Tuning a minibinder against a Planctomycetaceae response regulatory domain

The target was a response regulatory domain-containing protein from a Planctomycetaceae bacterium. Its site was a mostly helical surface, with a hydrophobic patch bordered by polar and charged side chains.

Target sequence: MVTDLGDRDVSTIIVLERDSRFRGELEIEWLRTAGANRDDVVESAASVSELFGLSAGVRTGMLVVDLEMGQAEVLRLLERWDRNWPVVVIGPQETAGLEWPMRELGATAVLFEPVNPSRLVATCRRVLKQVSR

The starting binder, a helical protein of 84 residues: MDELEKLYRKFVEKLAKLLDSPSPRTKDFIIRFMEAFSAYFNEFLKRVENSKNEEEKEKIEKEFEEIAEIWLKILEKKIKKLED

The two are predicted to dock like this:
């Protein structure tokens, strides 16, 4: 039997977004999908400073980054981000040209709007699975 | 010549220096990269044309410069890797 370490396998998803555009839909859909851990946490960070604060005490997590935070700011974040966390970036279609640099800087996946919650959750679960091997 | 076009030209000139005798694989990569970058530049050009004042225009131009510098660094690393 796998131990009760399942409580320690709580996934923390931090959404870097200015206006709560994704957190609520992501959380609802996350908890509805098969295999969801009910203790999983979805948080919003409204700034890079807040993101680093929220992530400091988290051993296992991932980022969802809204490119509307600022294109240069997100690229600089990706340059600085040194945690072993998957990063999913969401951007408007007209920023598709940034996909390649974002992936080279370490983005695990890039999604272009419109992004429905089911696709977002599927992407997030896929990238989390890749890190846990 | 406005400032955004000067920044784009500077990027292209730096890129041209990276193309000294590249392999066919590297050429293909750069062509695809330039197609994406050109489309991205056109979006910035639209934003500058629609800007309401000089302050907004300068902010957009600064953002493009920052992004272009990051992009060029990535391209330089990738080209070195492809040419190995």
């Amino acid at each position: 039997m796998v131990t009760d370490l399942g409580d320690r396998d709580v996934s923390t998803i931090i959404v870097l977004e200015r206006d709560s555009r994704f957190r609520g839909e992501l959380e609802i859909e996350w908890l509805r999908t098969a295999g969801a851990n009910r203790d999983d946490v979805v948080e919003s960070a409204a700034s890079v400073s807040e993101l680093f604060g929220l992530s400091a005490g988290v051993r296992t997590g991932m980022l969802v980054v809204d490119l509307e935070m600022g294109q240069a700011e997100v690229l600089r974040l990706l340059e600085r981000w040194d945690r072993n966390w998957p990063v999913v970036v969401i951007g408007p279609q007209e920023t598709a040209g940034l996909e390649w640099p974002m992936r080279e800087l370490g983005a695990t996946a890039v999604l272009f709007e419109p992004v429905n919650p089911s696709r977002l959750v599927a992407t997030c679960r896929r990238v989390l699975k890749q890190v846990s091997r | 010549m406005d400032e955004l076009e000067k920044l784009y030209r500077k990027f292209v000139e730096k890129l041209a220096k990276l193309l000294d005798s590249p392999s066919p694989r590297t050429k293909d990569f750069i062509i695809r990269f330039m197609e994406a970058f050109s489309a991205y530049f056109n979006e910035f050009l639209k934003r500058v044309e629609n800007s309401k004042n000089e302050e907004e225009k300068e902010k957009i131009e600064k953002e493009f410069e920052e992004i272009a510098e990051i992009w060029l660094k990535i391209l330089e690393k990738k080209i070195k890797k492809l040419e190995d």

The binder's second and third helices faced the target's Leu75, Leu98, Trp100, Pro101 and Leu105, and around them Gln71, Ala72, Arg76, Glu79, Glu94 and Glu104. All structures were predicted, and every verdict on binding was computed from their interfaces rather than measured. Each variant was built on, and compared with, the best design so far, which I'll call the working design. Changes always refer to the binder.

We began with I74K, in the third helix, where isoleucine lay against the target's Trp100, Pro101, Glu104 and Leu105. The change was predicted to be harmful. The binder could no longer be placed reliably, probably because lysine brought a charge into a largely nonpolar pocket.

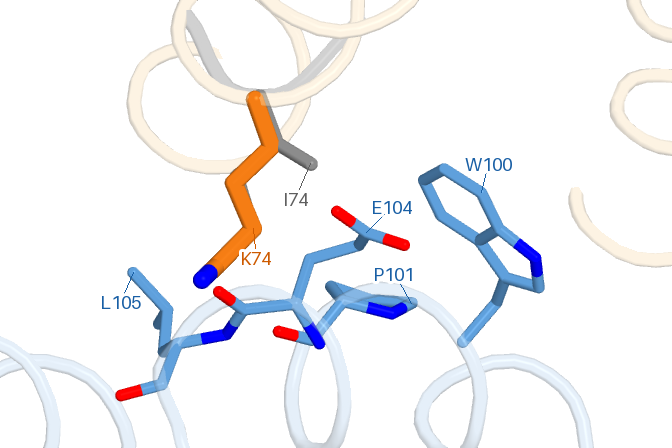
I74K overlaid on the earlier pose near the target's Trp100, Pro101, Glu104 and Leu105, with the old side chain gray, the new one orange and target residues blue. Throughout, dashed lines are the polar contacts of just the one model drawn; the text counts only contacts that most of the models share.

E66L+I67K changed two neighbors on that helix. Glu66 had touched the target's Ala72 and formed a salt bridge with Arg76, while Ile67 rested on the target's Gln71, Ala72 and Leu75. The pair underperformed in silico, and its docking was uncertain. Losing the acid or burying a lysine could each have been responsible.

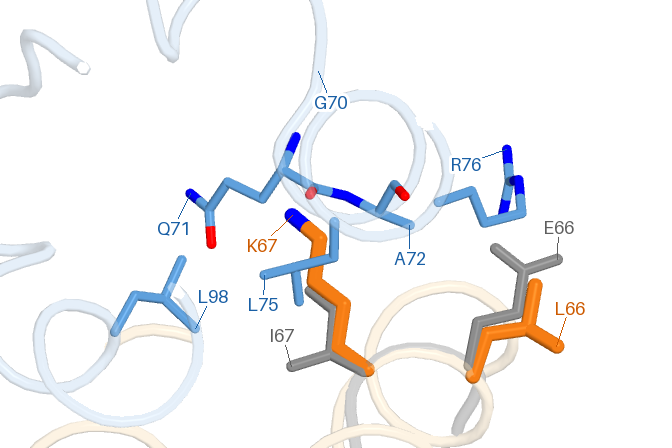
E66L+I67K overlaid on the earlier pose near the target's Gln71, Ala72, Leu75 and Arg76.

E66W replaced the same partner of Ala72 and Arg76 on its own. The calculation strongly disfavored it and gave no dependable pose. A bulky, neutral ring was presumably a poor substitute for an acid beside the target's arginine.

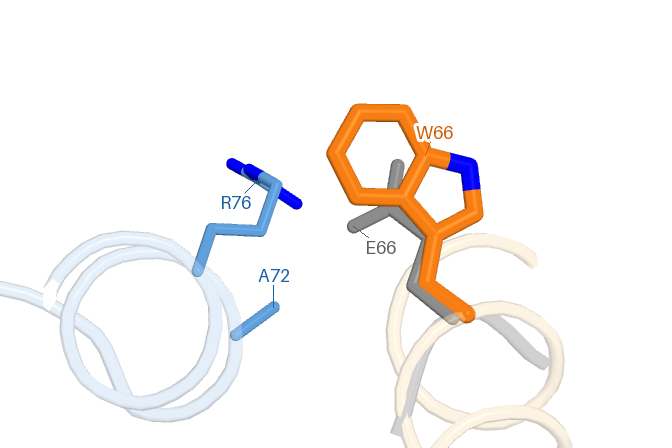
E66W overlaid on the earlier pose beside the target's Ala72 and Arg76.

Y40T+I67N involved both helices. Tyr40, on the second, had hydrogen-bonded to the target's Gln71 and leaned on it and Leu98; Ile67 also met Gln71, along with Ala72 and Leu75. This variant was expected to reduce affinity sharply. No convincing complex emerged, plausibly because smaller polar residues removed much of the packing around Gln71, though the blame could not be divided.

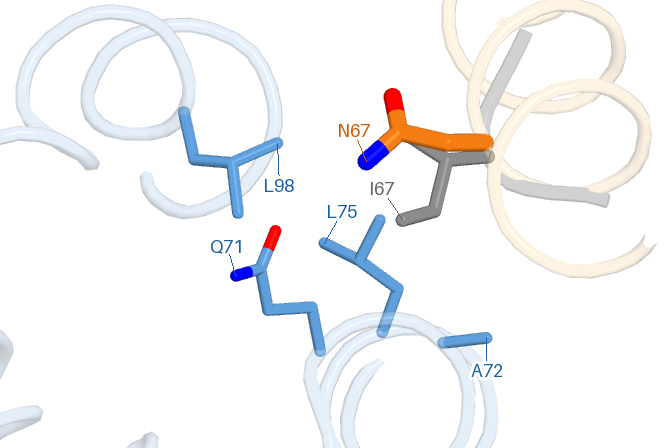
I67N overlaid on the earlier pose near the target's Gln71, Ala72, Leu75 and Leu98.

R47Y altered a second-helix arginine that only grazed the target's Gln71. It was predicted to be harmless, with no real gain. The tyrosine brushed the target's Glu94 instead, suggesting a peripheral position with room to spare.

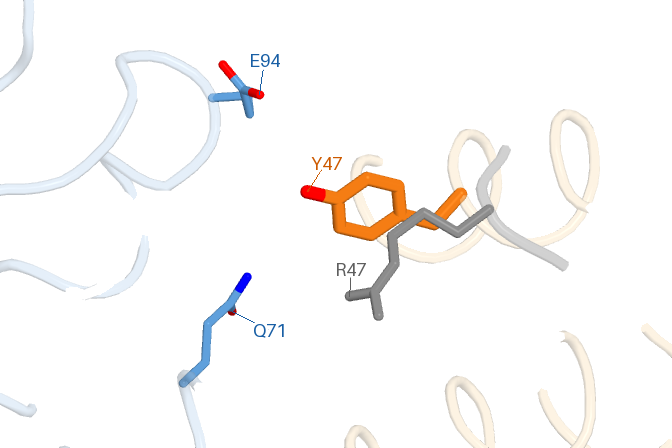
R47Y with the target's Gln71 and Glu94.

E66D shortened the acid that reached the target's Ala72 and Arg76. The calculation was essentially indifferent. Aspartate only skimmed those residues, and the binder's Phe33 lost contact with the target's Trp100. A negative charge near Arg76 may have mattered more than a close salt bridge.

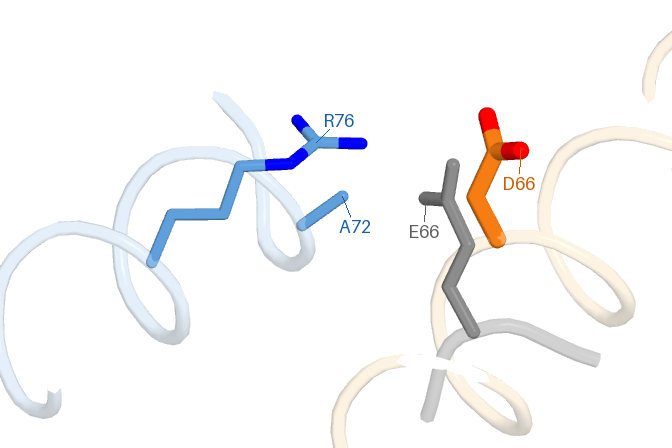
E66D beside the target's Ala72 and Arg76.

L75F enlarged the binder's own Leu75, a third-helix residue with no consistent target contact. Expected affinity stayed about level. Phenylalanine found no steady partner either, which probably explained the lack of effect.

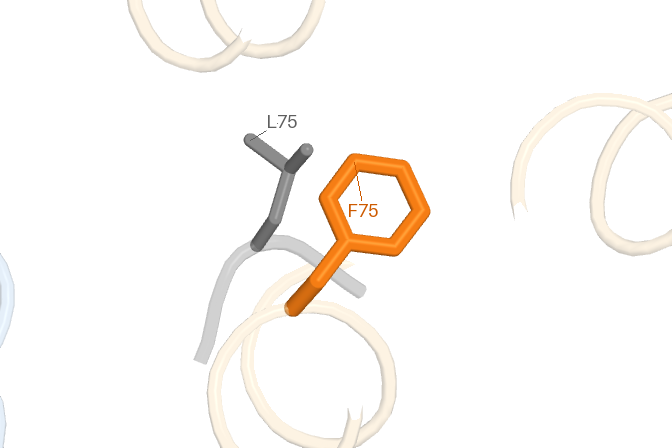
L75F, with no target residue close enough to be drawn.

I74V trimmed a carbon from the isoleucine lying against the target's Trp100, Pro101, Glu104 and Leu105. This variant outperformed the starting binder in silico and became the working design. Valine gave up Pro101 but kept the rest. Perhaps a compact hydrophobic group seated more comfortably, although the contacts alone did not explain the gain.

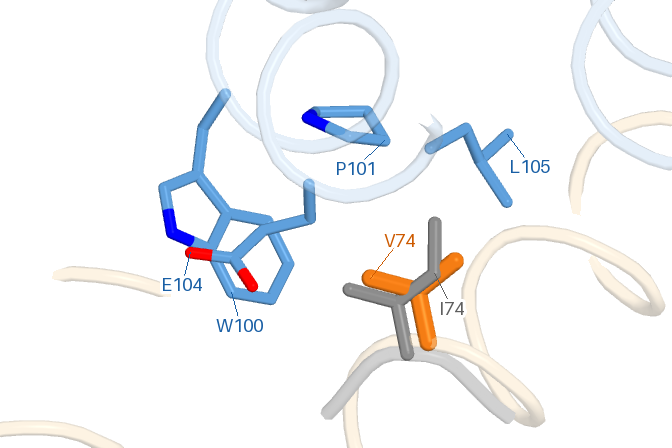
I74V among the target's Trp100, Pro101, Glu104 and Leu105.

E43I+V74A replaced the second-helix glutamate that touched the target's Glu94 and shrank the valine on Trp100, Glu104 and Leu105. The combination was predicted to be very harmful, leaving the binder without a well-defined position. Alanine may have underfilled the pocket, or isoleucine may have suited the acidic Glu94 poorly.

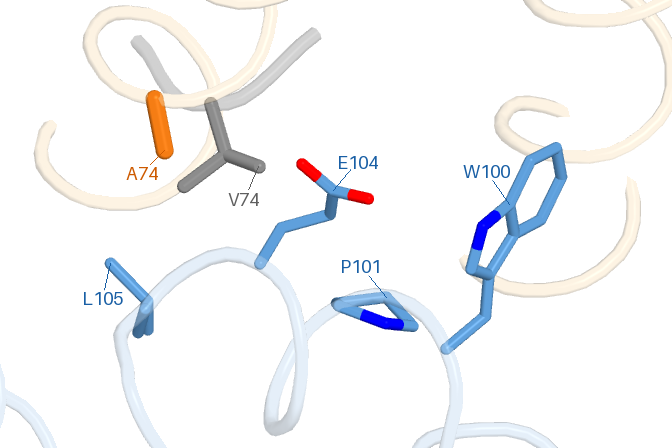
V74A with the target's Trp100, Pro101, Glu104 and Leu105.

Y40Q replaced just the tyrosine that hydrogen-bonded to the target's Gln71 and lay against it and Leu98. It underperformed badly in silico. Glutamine preserved the hydrogen bond and the Leu98 contact, but packing against Gln71 disappeared, as did the contact between the binder's Trp71 and the target's Gly97. The ring's broad surface apparently supplied something a hydrogen bond could not.

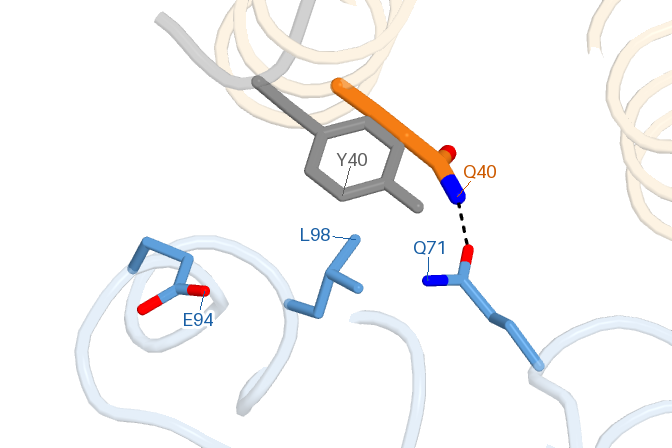
Y40Q near the target's Gln71, Glu94 and Leu98.

A36S added a hydroxyl to a second-helix alanine that had no regular partner on the target. The calculation neither favored nor disfavored it. Serine just reached the target's Gly97, seemingly too lightly to matter.

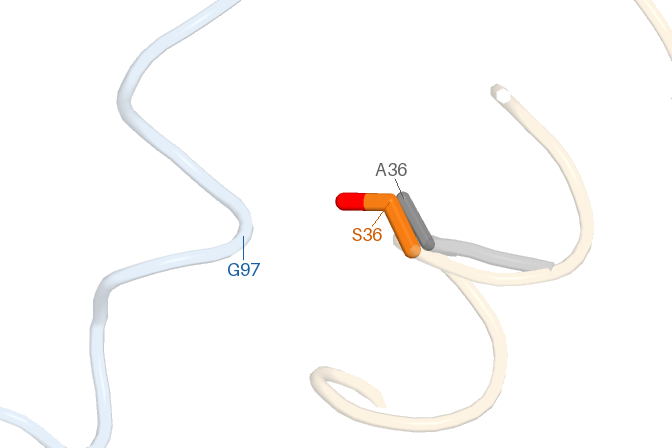
A36S beside the target's Gly97.

R47Q+I70P changed the arginine at the fringe of the target's Gln71 and a third-helix isoleucine resting on the target's Leu75 and Glu79. A large reduction in affinity was expected, and no trustworthy pose was found. Proline was the likelier culprit, since it disrupts a helix's backbone hydrogen bonds, but it was not tested alone.

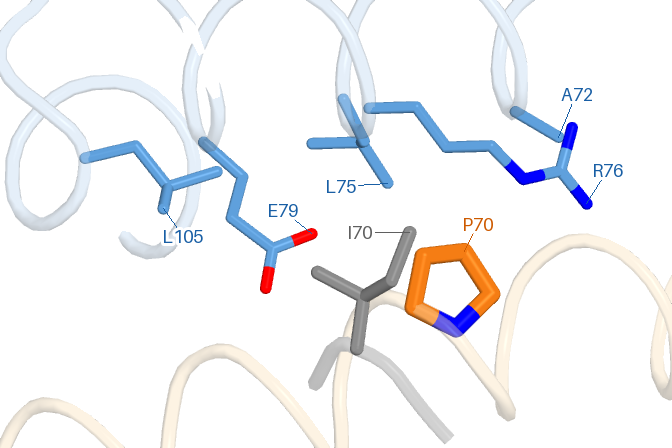
I70P near the target's Ala72, Leu75, Arg76, Glu79 and Leu105.

E66Q+L75H neutralized the acid that met the target's Ala72 and Arg76, and replaced the binder leucine that now grazed Trp100. The pair was heavily disfavored by the calculation. Glutamine made only glancing contact with Ala72 and Arg76, and histidine had no lasting partner. Since aspartate had been tolerated with similarly faint contacts, the missing charge was a plausible cause, though histidine could have contributed.

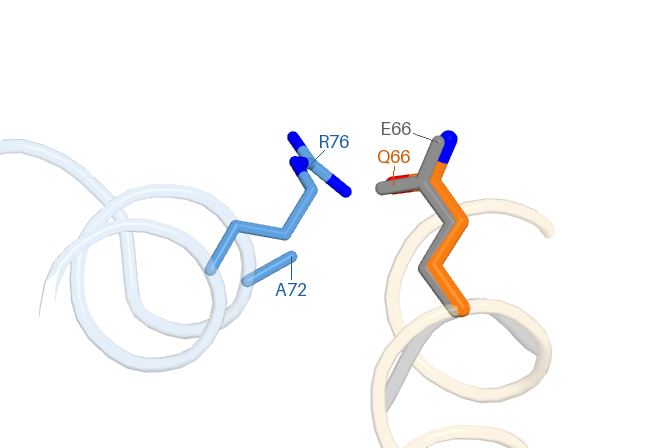
E66Q beside the target's Ala72 and Arg76.

K73Y replaced the third-helix lysine that formed a salt bridge with the target's Glu79. The prediction was of substantial harm. Tyrosine both hydrogen-bonded to Glu79 and lay against it, so contact survived. What had gone was the positive charge, which this acidic edge appeared to need.

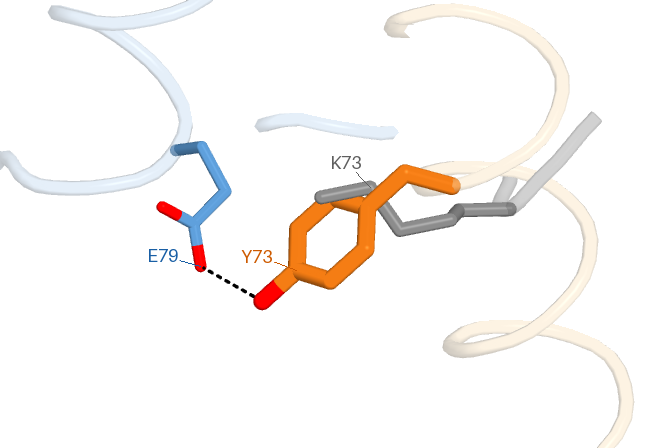
K73Y beside the target's Glu79.

R32M+E43T changed two second-helix residues: Arg32 had no stable target contact, and Glu43 sat against the target's Glu94. The variant was expected to enhance affinity greatly, and both changes entered the working design. Methionine stayed clear of the target, while threonine kept the Glu94 contact. Elsewhere, the binder's Tyr40 reached Thr95, its Glu63 hydrogen-bonded to the backbone of Ala72, and its Leu75 settled on Trp100, although its Trp71 left Leu98. Relieving repulsion between the glutamates may have helped, but neither change could be credited alone.

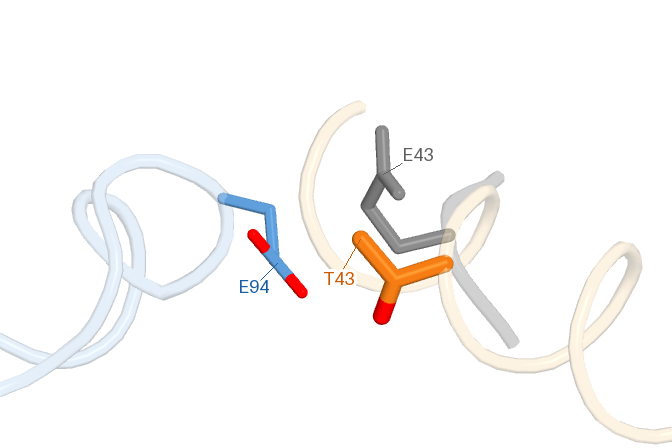
E43T beside the target's Glu94.

E69M+W71F, in the third helix, replaced a glutamate with no persistent target contact and the tryptophan lying on the target's Trp100 and Pro101. It underperformed in silico. Methionine found no partner, and phenylalanine touched Leu98 and Pro101 but not Trp100. The smaller ring may have covered the patch less well, though an effect of methionine could not be excluded.

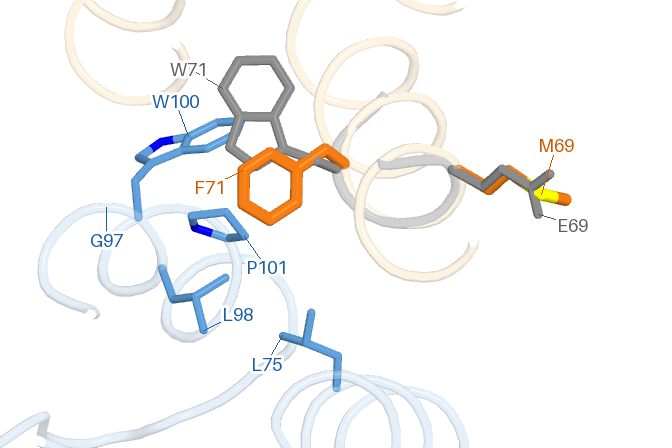
E69M+W71F with the target's Leu75, Gly97, Leu98, Trp100 and Pro101.

F44L reduced a second-helix phenylalanine that only brushed the target's Gln71. The change was predicted to be helpful and was carried forward. Leucine itself made no steady target contact, but the binder's Phe37 now met the target's Leu98. The benefit was probably indirect, perhaps through a shift in how the helices sat.

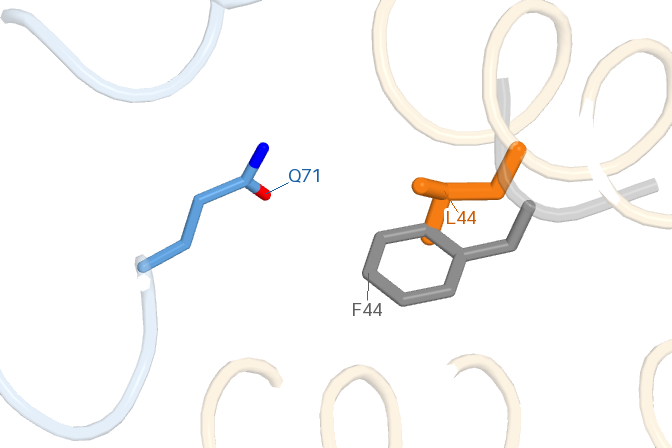
F44L near the target's Gln71.

Y40Q was then tried in this new background, where the tyrosine hydrogen-bonded to the target's Gln71 and packed against Gln71, Thr95 and Leu98. The calculation strongly disfavored it. Glutamine retained only Leu98. The binder's Phe29, Phe33 and Ala36 gained contacts with Trp100, Pro101 and Gly97, respectively, while its Phe37, Glu66 and Ile70 lost those with Leu98, Ala72 and Glu79. This suggested that the ring helped set the binder's overall position.

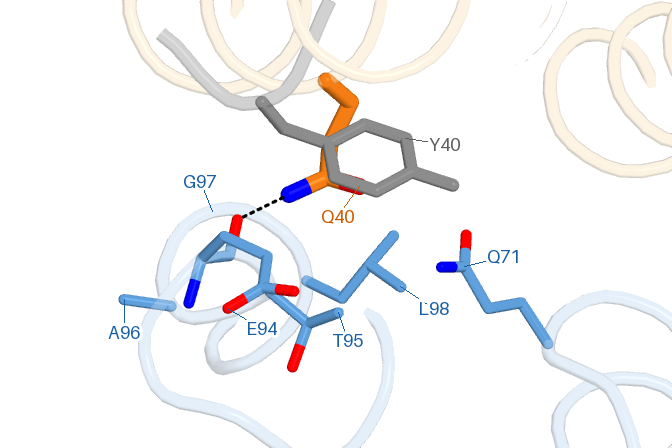
Y40Q near the target's Gln71, Glu94, Thr95 and Leu98.

R47H+I70F changed the arginine skimming the target's Gln71 and the isoleucine on the target's Leu75 and Glu79. Expected affinity fell steeply. Histidine made no steady contact, whereas phenylalanine added Arg76 and Leu105 to the old partners, and the binder's Phe29, Met32 and Phe33 gained contacts around Trp100 and Pro101. However, the binder's Glu63 lost its hydrogen bonds to the backbone of Gln71 and Ala72, and its Glu66 left Ala72. The larger ring may have levered that end of the helix away, though its effect was not separated from histidine's.

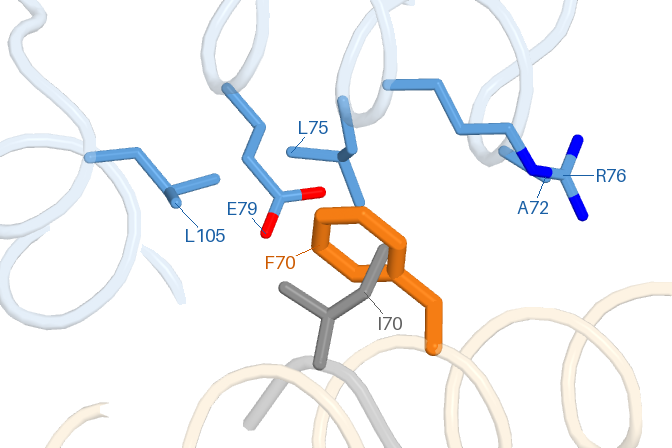
I70F near the target's Ala72, Leu75, Arg76, Glu79 and Leu105.

The best design overall therefore carried R32M+E43T+F44L+I74V. It far outperformed the starting binder in silico, and its interface was predicted with confidence.

Final sequence: MDELEKLYRKFVEKLAKLLDSPSPRTKDFIIMFMEAFSAYFNTLLKRVENSKNEEEKEKIEKEFEEIAEIWLKVLEKKIKKLED

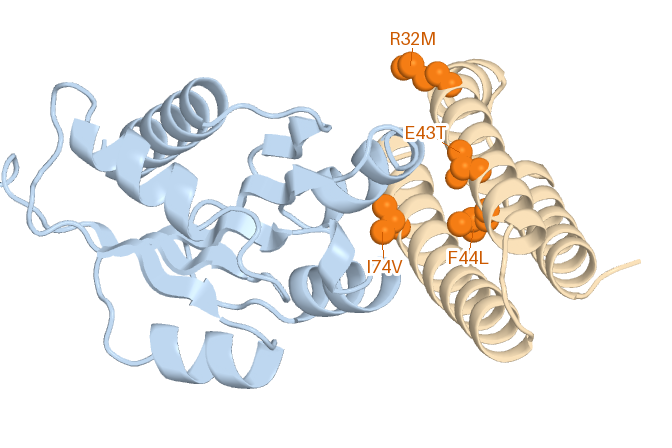
The final complex, with the target pale blue, the binder pale orange and the side chains that differ from the start as orange spheres.

So what did this target want? The predictions favored a closely fitted hydrophobic center. Binder Tyr40 covered the target's Gln71, Thr95 and Leu98, and a hydrogen bond alone did not replace it. Valine was preferred at binder position 74, against Trp100, Glu104 and Leu105. Ile67 and Ile70 on the target's Leu75, and Trp71 on Trp100 and Pro101, looked worth keeping, although they were changed only in pairs. The binder's Phe33, Phe37 and Leu75 completed the patch.

Around that center, the predictions favored complementary charges: an acid at binder position 66 facing Arg76, and Lys73 facing Glu79. The binder's Lys78 also paired with Glu104, and its Glu63 held the target backbone, though neither was varied. Threonine at 43, beside Glu94, was favored together with methionine at 32, as was leucine at 44 on its own. Binder positions 36, 47 and 75 tolerated the single changes tried.

The calculations argued against lysine at 74, glutamine at 40, and neutral aromatics in place of the charges at 66 and 73. More tentatively, they warned against polar residues at 67, proline or a bulky ring at 70, and alanine at 74. Extra contacts were no guarantee of better predicted binding when others were lost to make room.